Interviewer: The target is a nucleotide-binding universal stress UspA family protein from Oryzihumus.

Target sequence: MERHQIVVGIEETPSSAAALRWAARFARLTGQTLRVVHTWTLPSGGMPTAPDPYLVTAITDARARATRFVEDSLGAEETSVRWVLDVDEGRPGPVLARRSEDASLLVVGTGEHTGVRRLLEGSVSHYCLSHATCPVVAVPAPRAAKDDAPAVAAG

Starting binder: MDKSDRERLFLLLLKLFDGEEELLRYTKDVWVEFDGFLMRVVSADLDKLIEEAKKDSWILVKVNKNTFIMIR

Here is the predicted structure of the unmutated complex.
């Protein structure tokens, strides 16, 4: 039963919201469960190798923010899809590639934040498109302004 | 674009993955209009495809190791 899940990776970004909505529609059309994966790292950049009172709080906060992000992105119209949330520690690309090994589809955002953070962590979509063993869909953020939409340029 | 156009895109992608992908494994830079969607079948540098997808709001789909579909 778990073999036919759609995995979507989220960061709290517009491209992740677009990816999430796309994945939810696909999951509904195919009758599959949507597995939402959010990854996080320790603020210090270290591995959680010893008990740390603030670690429990950090994980709880990460789950709460991710849950709110999913609810906000999907809205009431998308609550008819069955979804579950995994909050994993680690680098997003490798975590997602691993989580998707038995998935029917992996969906990720292309990312909007390209500066130093992208360079430090690498592109999640690049990693997944390179390494995942199931099909991968990379979804861009919507254009920032409606007036930039191609509908005006349709002619 | 209405709700049924998005559903048709989803069904198209299902068909591409479910058995029609053989037709796409010999990709060149080819443009196809299908059911109101503009599709581009490419075999190119992944970094360039990702940057183009961000710039022009393409959905980027991996078909196989060397073949990608860009959809708008």
């Amino acid at each position: 039963m778990e073999r036919h899940q759609i995995v979507v990776g989220i960061e709290e970004t517009p491209s992740s919201a677009a990816a999430l909505r796309w994945a939810a529609r696909f999951a509904r059309l195919t009758g599959q469960t949507l597995r939402v994966v959010h990854t996080w790292t320790l603020p210090s950049g270290g591995m959680p190798t010893a008990p740390d009172p603030y670690l429990v709080t950090a994980i709880t906060d990460a789950r709460a923010r991710a849950t709110r992000f999913v609810e906000d992105s999907l809205g009431a119209e998308e609550t008819s899809v069955r979804w579950v949330l995994d909050v994993d520690e680690g680098r997003p690309g490798p975590v997602l590639a691993r989580r998707s090994e038995d998935a029917s589809l992996l969906v990720v955002g292309t990312g909007e934040h390209t500066g130093v953070r992208r360079l430090l962590e690498g592109s999640v979509s690049h990693y997944c498109l390179s390494h995942a063993t199931c099909p991968v869909v990379a979804v861009p953020a919507p254009r920032a302004a409606k007036d930039d939409a191609p509908a005006v340029a349709a002619g | 674009m209405d709700k049924s156009d998005r559903e048709r895109l989803f069904l198209l992608l299902l068909k591409l993955f479910d058995g029609e992908e053989e037709l796409l494994r010999y990709t060149k830079d080819v443009w196809v209009e299908f059911d109101g969607f503009l599709m581009r079948v490419v075999s190119a540098d992944l970094d360039k495809l990702i940057e183009e997808a961000k710039k022009d709001s393409w959905i980027l789909v991996k078909v196989n190791k060397n073949t990608f579909i860009m959809i708008r």

Every binding effect here is a prediction drawn from computed structures, and neither is measured.

If the binder carries L to A at position 49, does its binding get stronger?

Designer: Yes, it is predicted to strengthen, and this becomes the running best. Neither side chain at this site in helix 2 keeps steady contact with the target. The binder shifts, taking its R6 away from the like charge of target R25, but losing L46's packing and D47's hydrogen bond with target H126. Any benefit seems indirect.

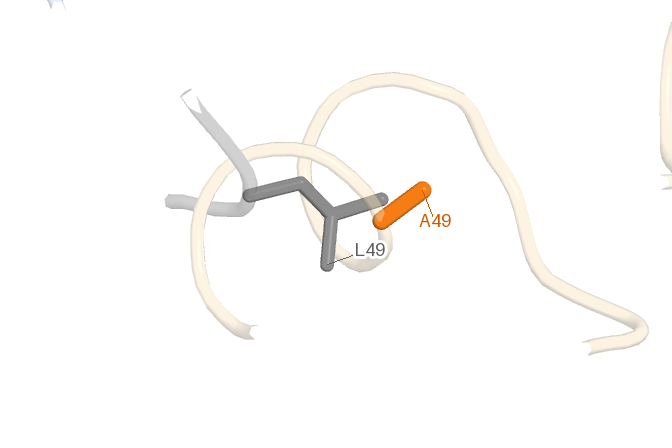
L to A at position 49, with the old side chain gray and the new orange; target residues, blue in close-ups, are too distant to appear here. Only one of the repeated predictions is pictured each time, with dashes for its possible hydrogen bonds; the description keeps to bonds found in a majority of the models.

Interviewer: Consider S to G at position 57. Does it raise, lower or preserve binding?

Designer: It lowers predicted binding, so serine stays. In this loop, serine rests against target P140, whereas glycine only grazes it and the binder moves. Removing the side chain may cost packing and loosen the loop.

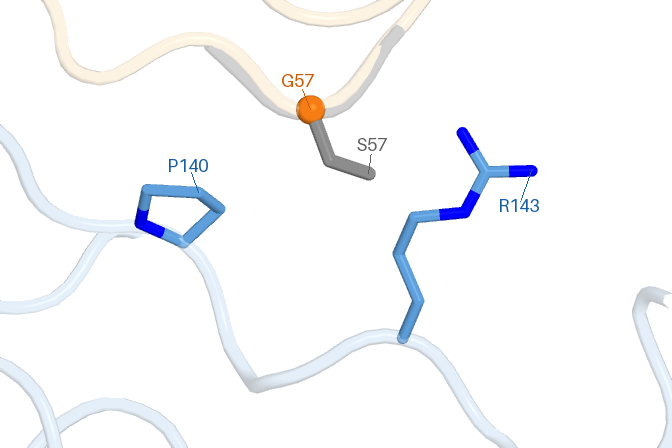
S to G at position 57, with target P140 and R143.

Interviewer: Does L to R at position 46 make a better or a worse binder?

Designer: A far worse one, by prediction. This helix 2 leucine lies against target L129 and S130, and the mutant cannot be placed reliably on the target. A long, charged side chain probably suits that leucine contact poorly.

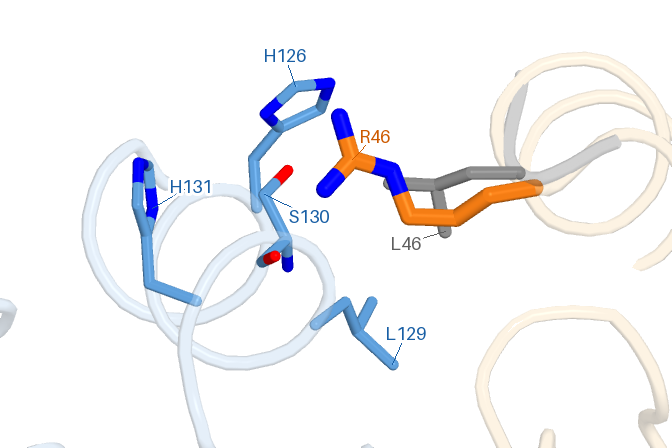
L to R at position 46, laid onto the earlier design's pose, with target H126, L129, S130 and H131.

Interviewer: Would V to F at position 61 strengthen binding?

Designer: No, it is predicted to weaken greatly. The valine in binder strand 3 packs against target V137, while phenylalanine leaves the binding arrangement uncertain. The ring may be too bulky where the strands meet.

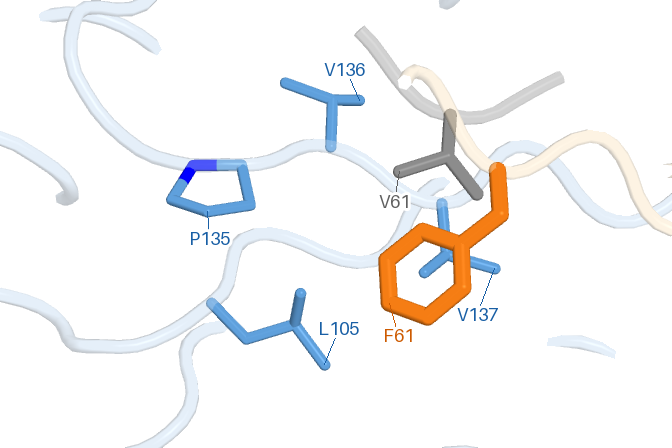
V to F at position 61, with target L105, P135, V136 and V137.

Interviewer: Take I to L at position 59. What happens to binding?

Designer: It falls steeply in the prediction. Isoleucine, also in strand 3, touches target V139 and P140; with leucine, no dependable placement emerges. Both are hydrophobic and equal in size, so isoleucine's shape or its preference for strands may matter.

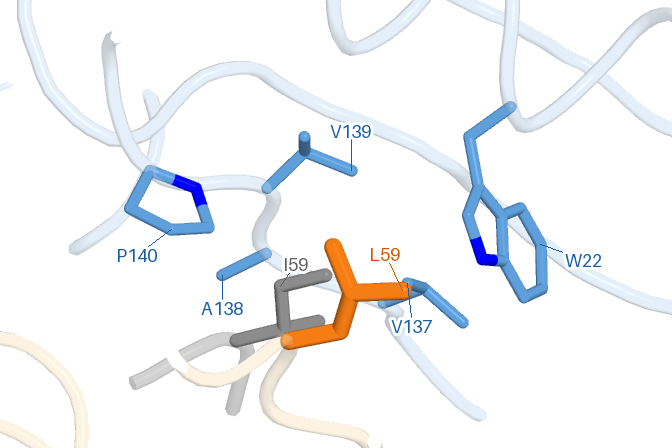
I to L at position 59, with target W22 and V137 through P140.

Interviewer: Is the binder better or worse with D to E at position 47 and L to K at position 60?

Designer: Predicted to be far worse, so neither is kept. Beforehand, D47 in helix 2 brushes target H126, and L60 in strand 3 forms a backbone hydrogen bond with target A138. The mutant's placement is unclear. Lysine may bring charge into a sheltered strand junction, but the mutations cannot be judged separately.

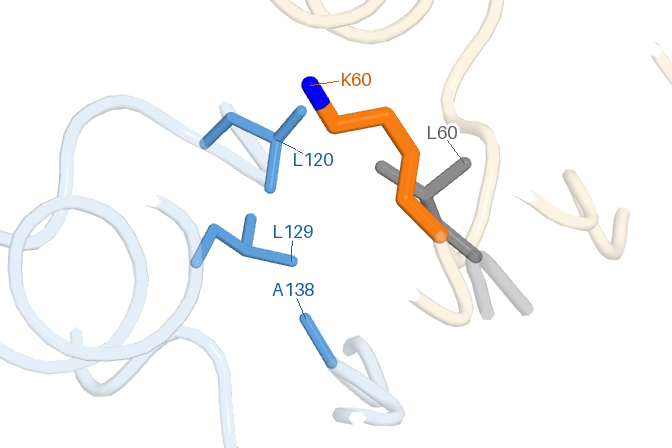
L to K at position 60, with target L120, L129 and A138.

Interviewer: With W to L at position 58, does binding get stronger?

Designer: Yes, modelled binding improves, and L58 joins A49 in the running best. Either loop residue only skims target A138 and P140. The binder repositions, its D35 forming a salt bridge with target R25 and its F37 packing there too. The smaller residue may help by letting the binder settle differently.

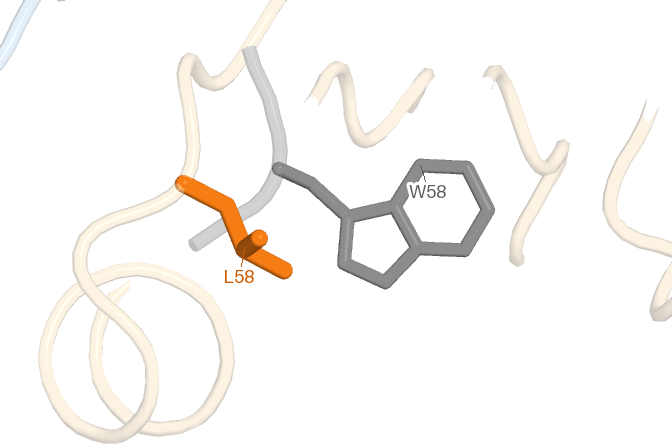
W to L at position 58, with no target residue near enough to draw.

Interviewer: Consider F to M at position 10 with I to A at position 59. Does binding rise, fall or hold?

Designer: It is predicted to fall sharply, and both are dropped. F10 in helix 1 lies against target R25, F26 and L29, and binder I59 against target V139 and P140. The mutant has no trustworthy placement. Losing the ring, the branched side chain or both could be responsible.

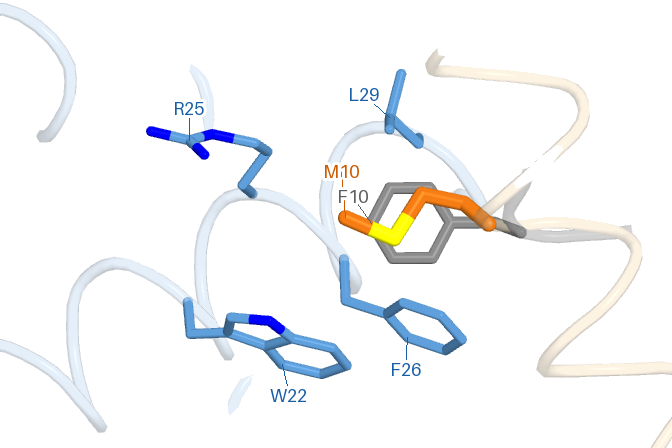
F to M at position 10, with target W22, R25, F26 and L29.

Interviewer: Does I to F at position 71 give a better or a worse binder?

Designer: A far worse one, as computed. Isoleucine in strand 4 just reaches target W22, phenylalanine holds no steady target contact, and binder D35 loses its salt bridge to target R25. Those changes hardly explain so large a drop.

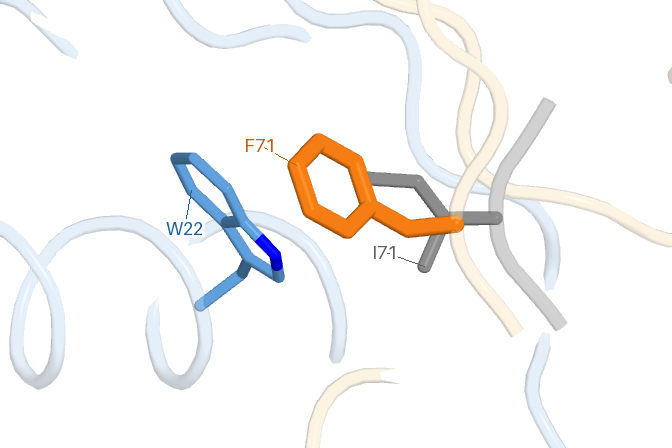
I to F at position 71, with target W22.

Interviewer: If the binder carries R to L at position 6 and T to G at position 27, does binding strengthen?

Designer: Yes, it is expected to, and both enter the running best. Neither site, in helix 1 and a loop respectively, steadily touches the target before or after. Binder D47 regains its hydrogen bond to target H126, while D35 and F37 leave target R25 and I59 leaves target V139. Removing positive charge near R25 might help, but neither mutation can be credited alone.

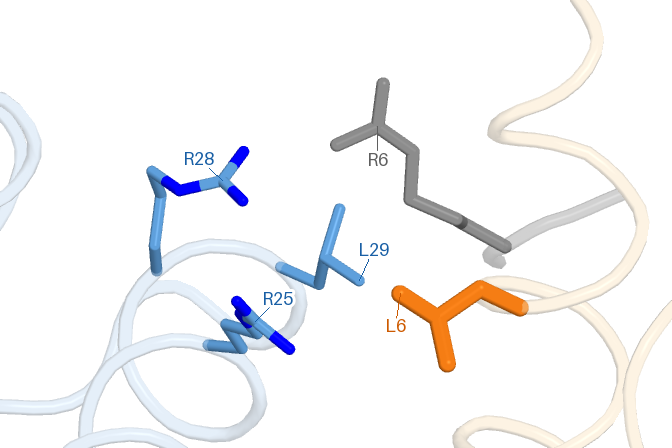
R to L at position 6, with target R25, R28 and L29.

Interviewer: Take F to H at position 10. Does it raise, lower or preserve binding?

Designer: It raises predicted binding and is carried forward. Histidine packs against target W22, R25, F26 and L29, just as phenylalanine does. Elsewhere, binder K54 gains packing with target T110, and binder K62 packs against target V136 and hydrogen-bonds to the backbone of A132. A more polar ring may suit this partly charged patch, though the local contacts don't establish that.

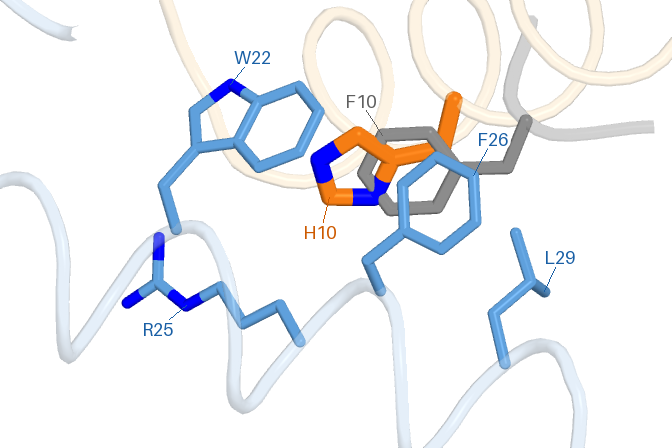
F to H at position 10, with target W22, R25, F26 and L29.

Interviewer: Do L to I at position 13 and K to E at position 54 make the binder better or worse?

Designer: Far worse in the prediction, so neither stays. In helix 1, I13 keeps leucine's contact with target W22 and adds F26. In helix 2, E54 still touches target T110 and replaces a like-charge encounter with target R118 with a salt bridge. Binder L11 loses target L29. These mostly attractive changes don't explain the result or show which mutation is responsible.

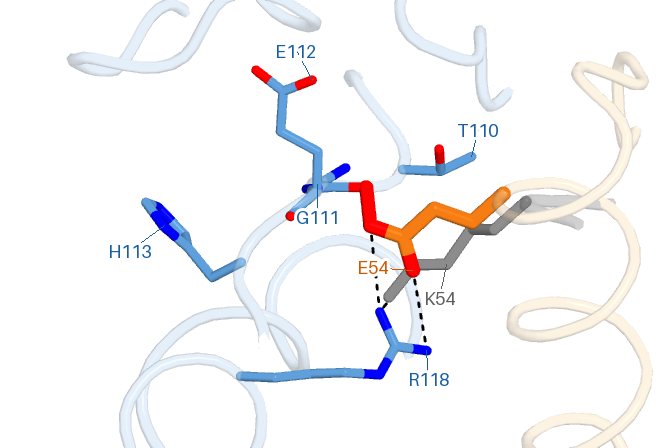
K to E at position 54, with target T110 through H113 and R118.

Interviewer: Would I to K at position 50 make binding stronger?

Designer: No, computed binding is much weaker. Lysine keeps this helix 2 site's packing against target H126 and L129, even adding a hydrogen bond to H126. However, binder L11, K54 and K62 lose their respective contacts with target L29, T110 and A132. The new bond probably cannot repay the cost of partly burying a charge.

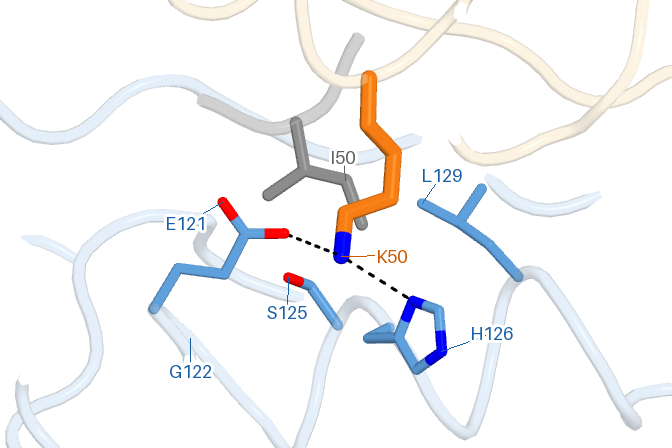
I to K at position 50, with target S125, H126 and L129.

Interviewer: Consider L to N at position 14 with S to I at position 57. How does binding respond?

Designer: It drops heavily in the model. L14 in helix 1 sits against target F26 and T30, while asparagine makes no lasting contact. I57 retains target P140 and adds R143, but the binder shifts, its H10 leaving target W22 and R25 and its L11 leaving L29. I suspect the loss of hydrophobic leucine, although the pair leaves that unproven.

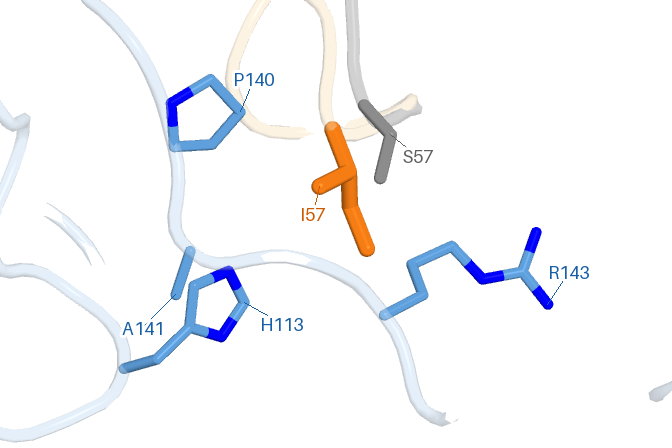
S to I at position 57, with target H113, P140, A141 and R143.

Interviewer: Is a mutant with F to R at position 17 a better or a worse binder?

Designer: A worse one, by prediction. Phenylalanine in helix 1 covers target L105 and P135, and arginine keeps only P135. Binder L6 and L9 now meet target W22, H10 trades target W22 and R25 for T30, and L11 loses target L29. The nonpolar patch seems to prefer a ring to a charge.

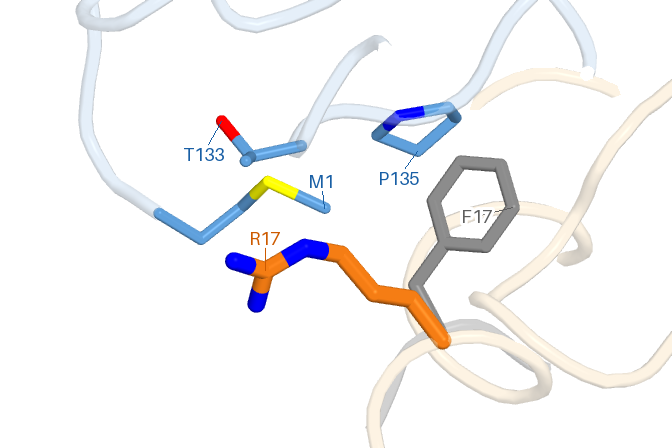
F to R at position 17, the old binder laid onto the new pose, with target M1, T133 and P135.

Interviewer: With K to D at position 3, does binding get stronger?

Designer: No, predicted binding stays about the same, and the running best keeps lysine. K3 in helix 1 forms a salt bridge with target E77 but sits near positive R25. Aspartate only grazes R25, and binder L11 loses target L29. Giving up both an attraction and a repulsion may roughly cancel out.

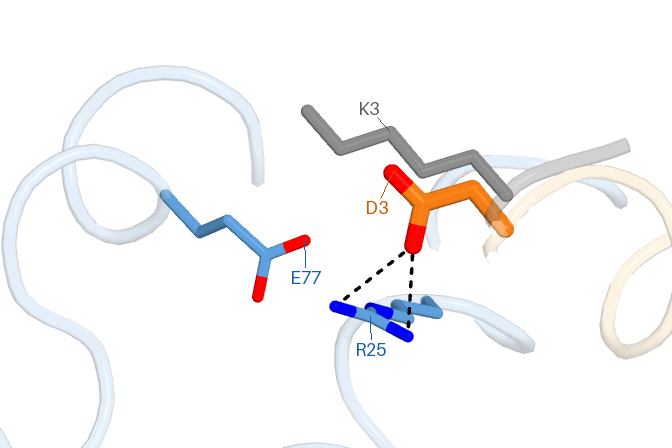
K to D at position 3, with target R25 and E77.

Interviewer: Which design is best overall?

Designer: The one combining R to L at position 6, F to H at position 10, T to G at position 27, L to A at position 49 and W to L at position 58. It is predicted to bind far better than the start, with a confidently modelled interface.

Final binder: MDKSDLERLHLLLLKLFDGEEELLRYGKDVWVEFDGFLMRVVSADLDKAIEEAKKDSLILVKVNKNTFIMIR

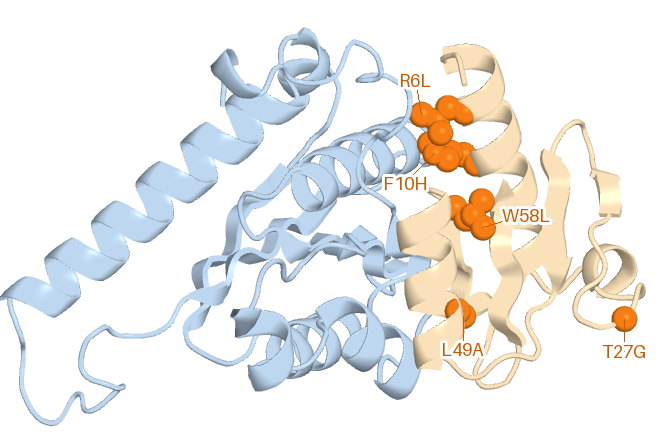
The whole final complex, with the target pale blue, the binder pale orange and side chains that differ from the start as orange spheres.

Interviewer: What does this target want from a binder?

Designer: The predictions favor a largely hydrophobic face on binder helix 1: L13 against target W22, L14 against F26 and T30, and F17 against L105 and P135. At position 10, they prefer histidine's polar ring to phenylalanine. In helix 2, they favor nonpolar L46 and I50 over target H126 and L129, bordered by D47's hydrogen bond to target H126 and E51's salt bridge to target R118.

Binder strand 3 pairs through the backbones of L60 and K62 with target A138 and V136, with beta-branched I59 and V61 favored. Smaller residues at positions 49 and 58 appear to help indirectly.

The predictions argue against positive charge at binder positions 17, 46 and 50, phenylalanine at 61 or 71, and glycine at 57. They favor preserving the hydrophobic fit and strand pairing, since an added hydrogen bond or salt bridge does not ensure a better design.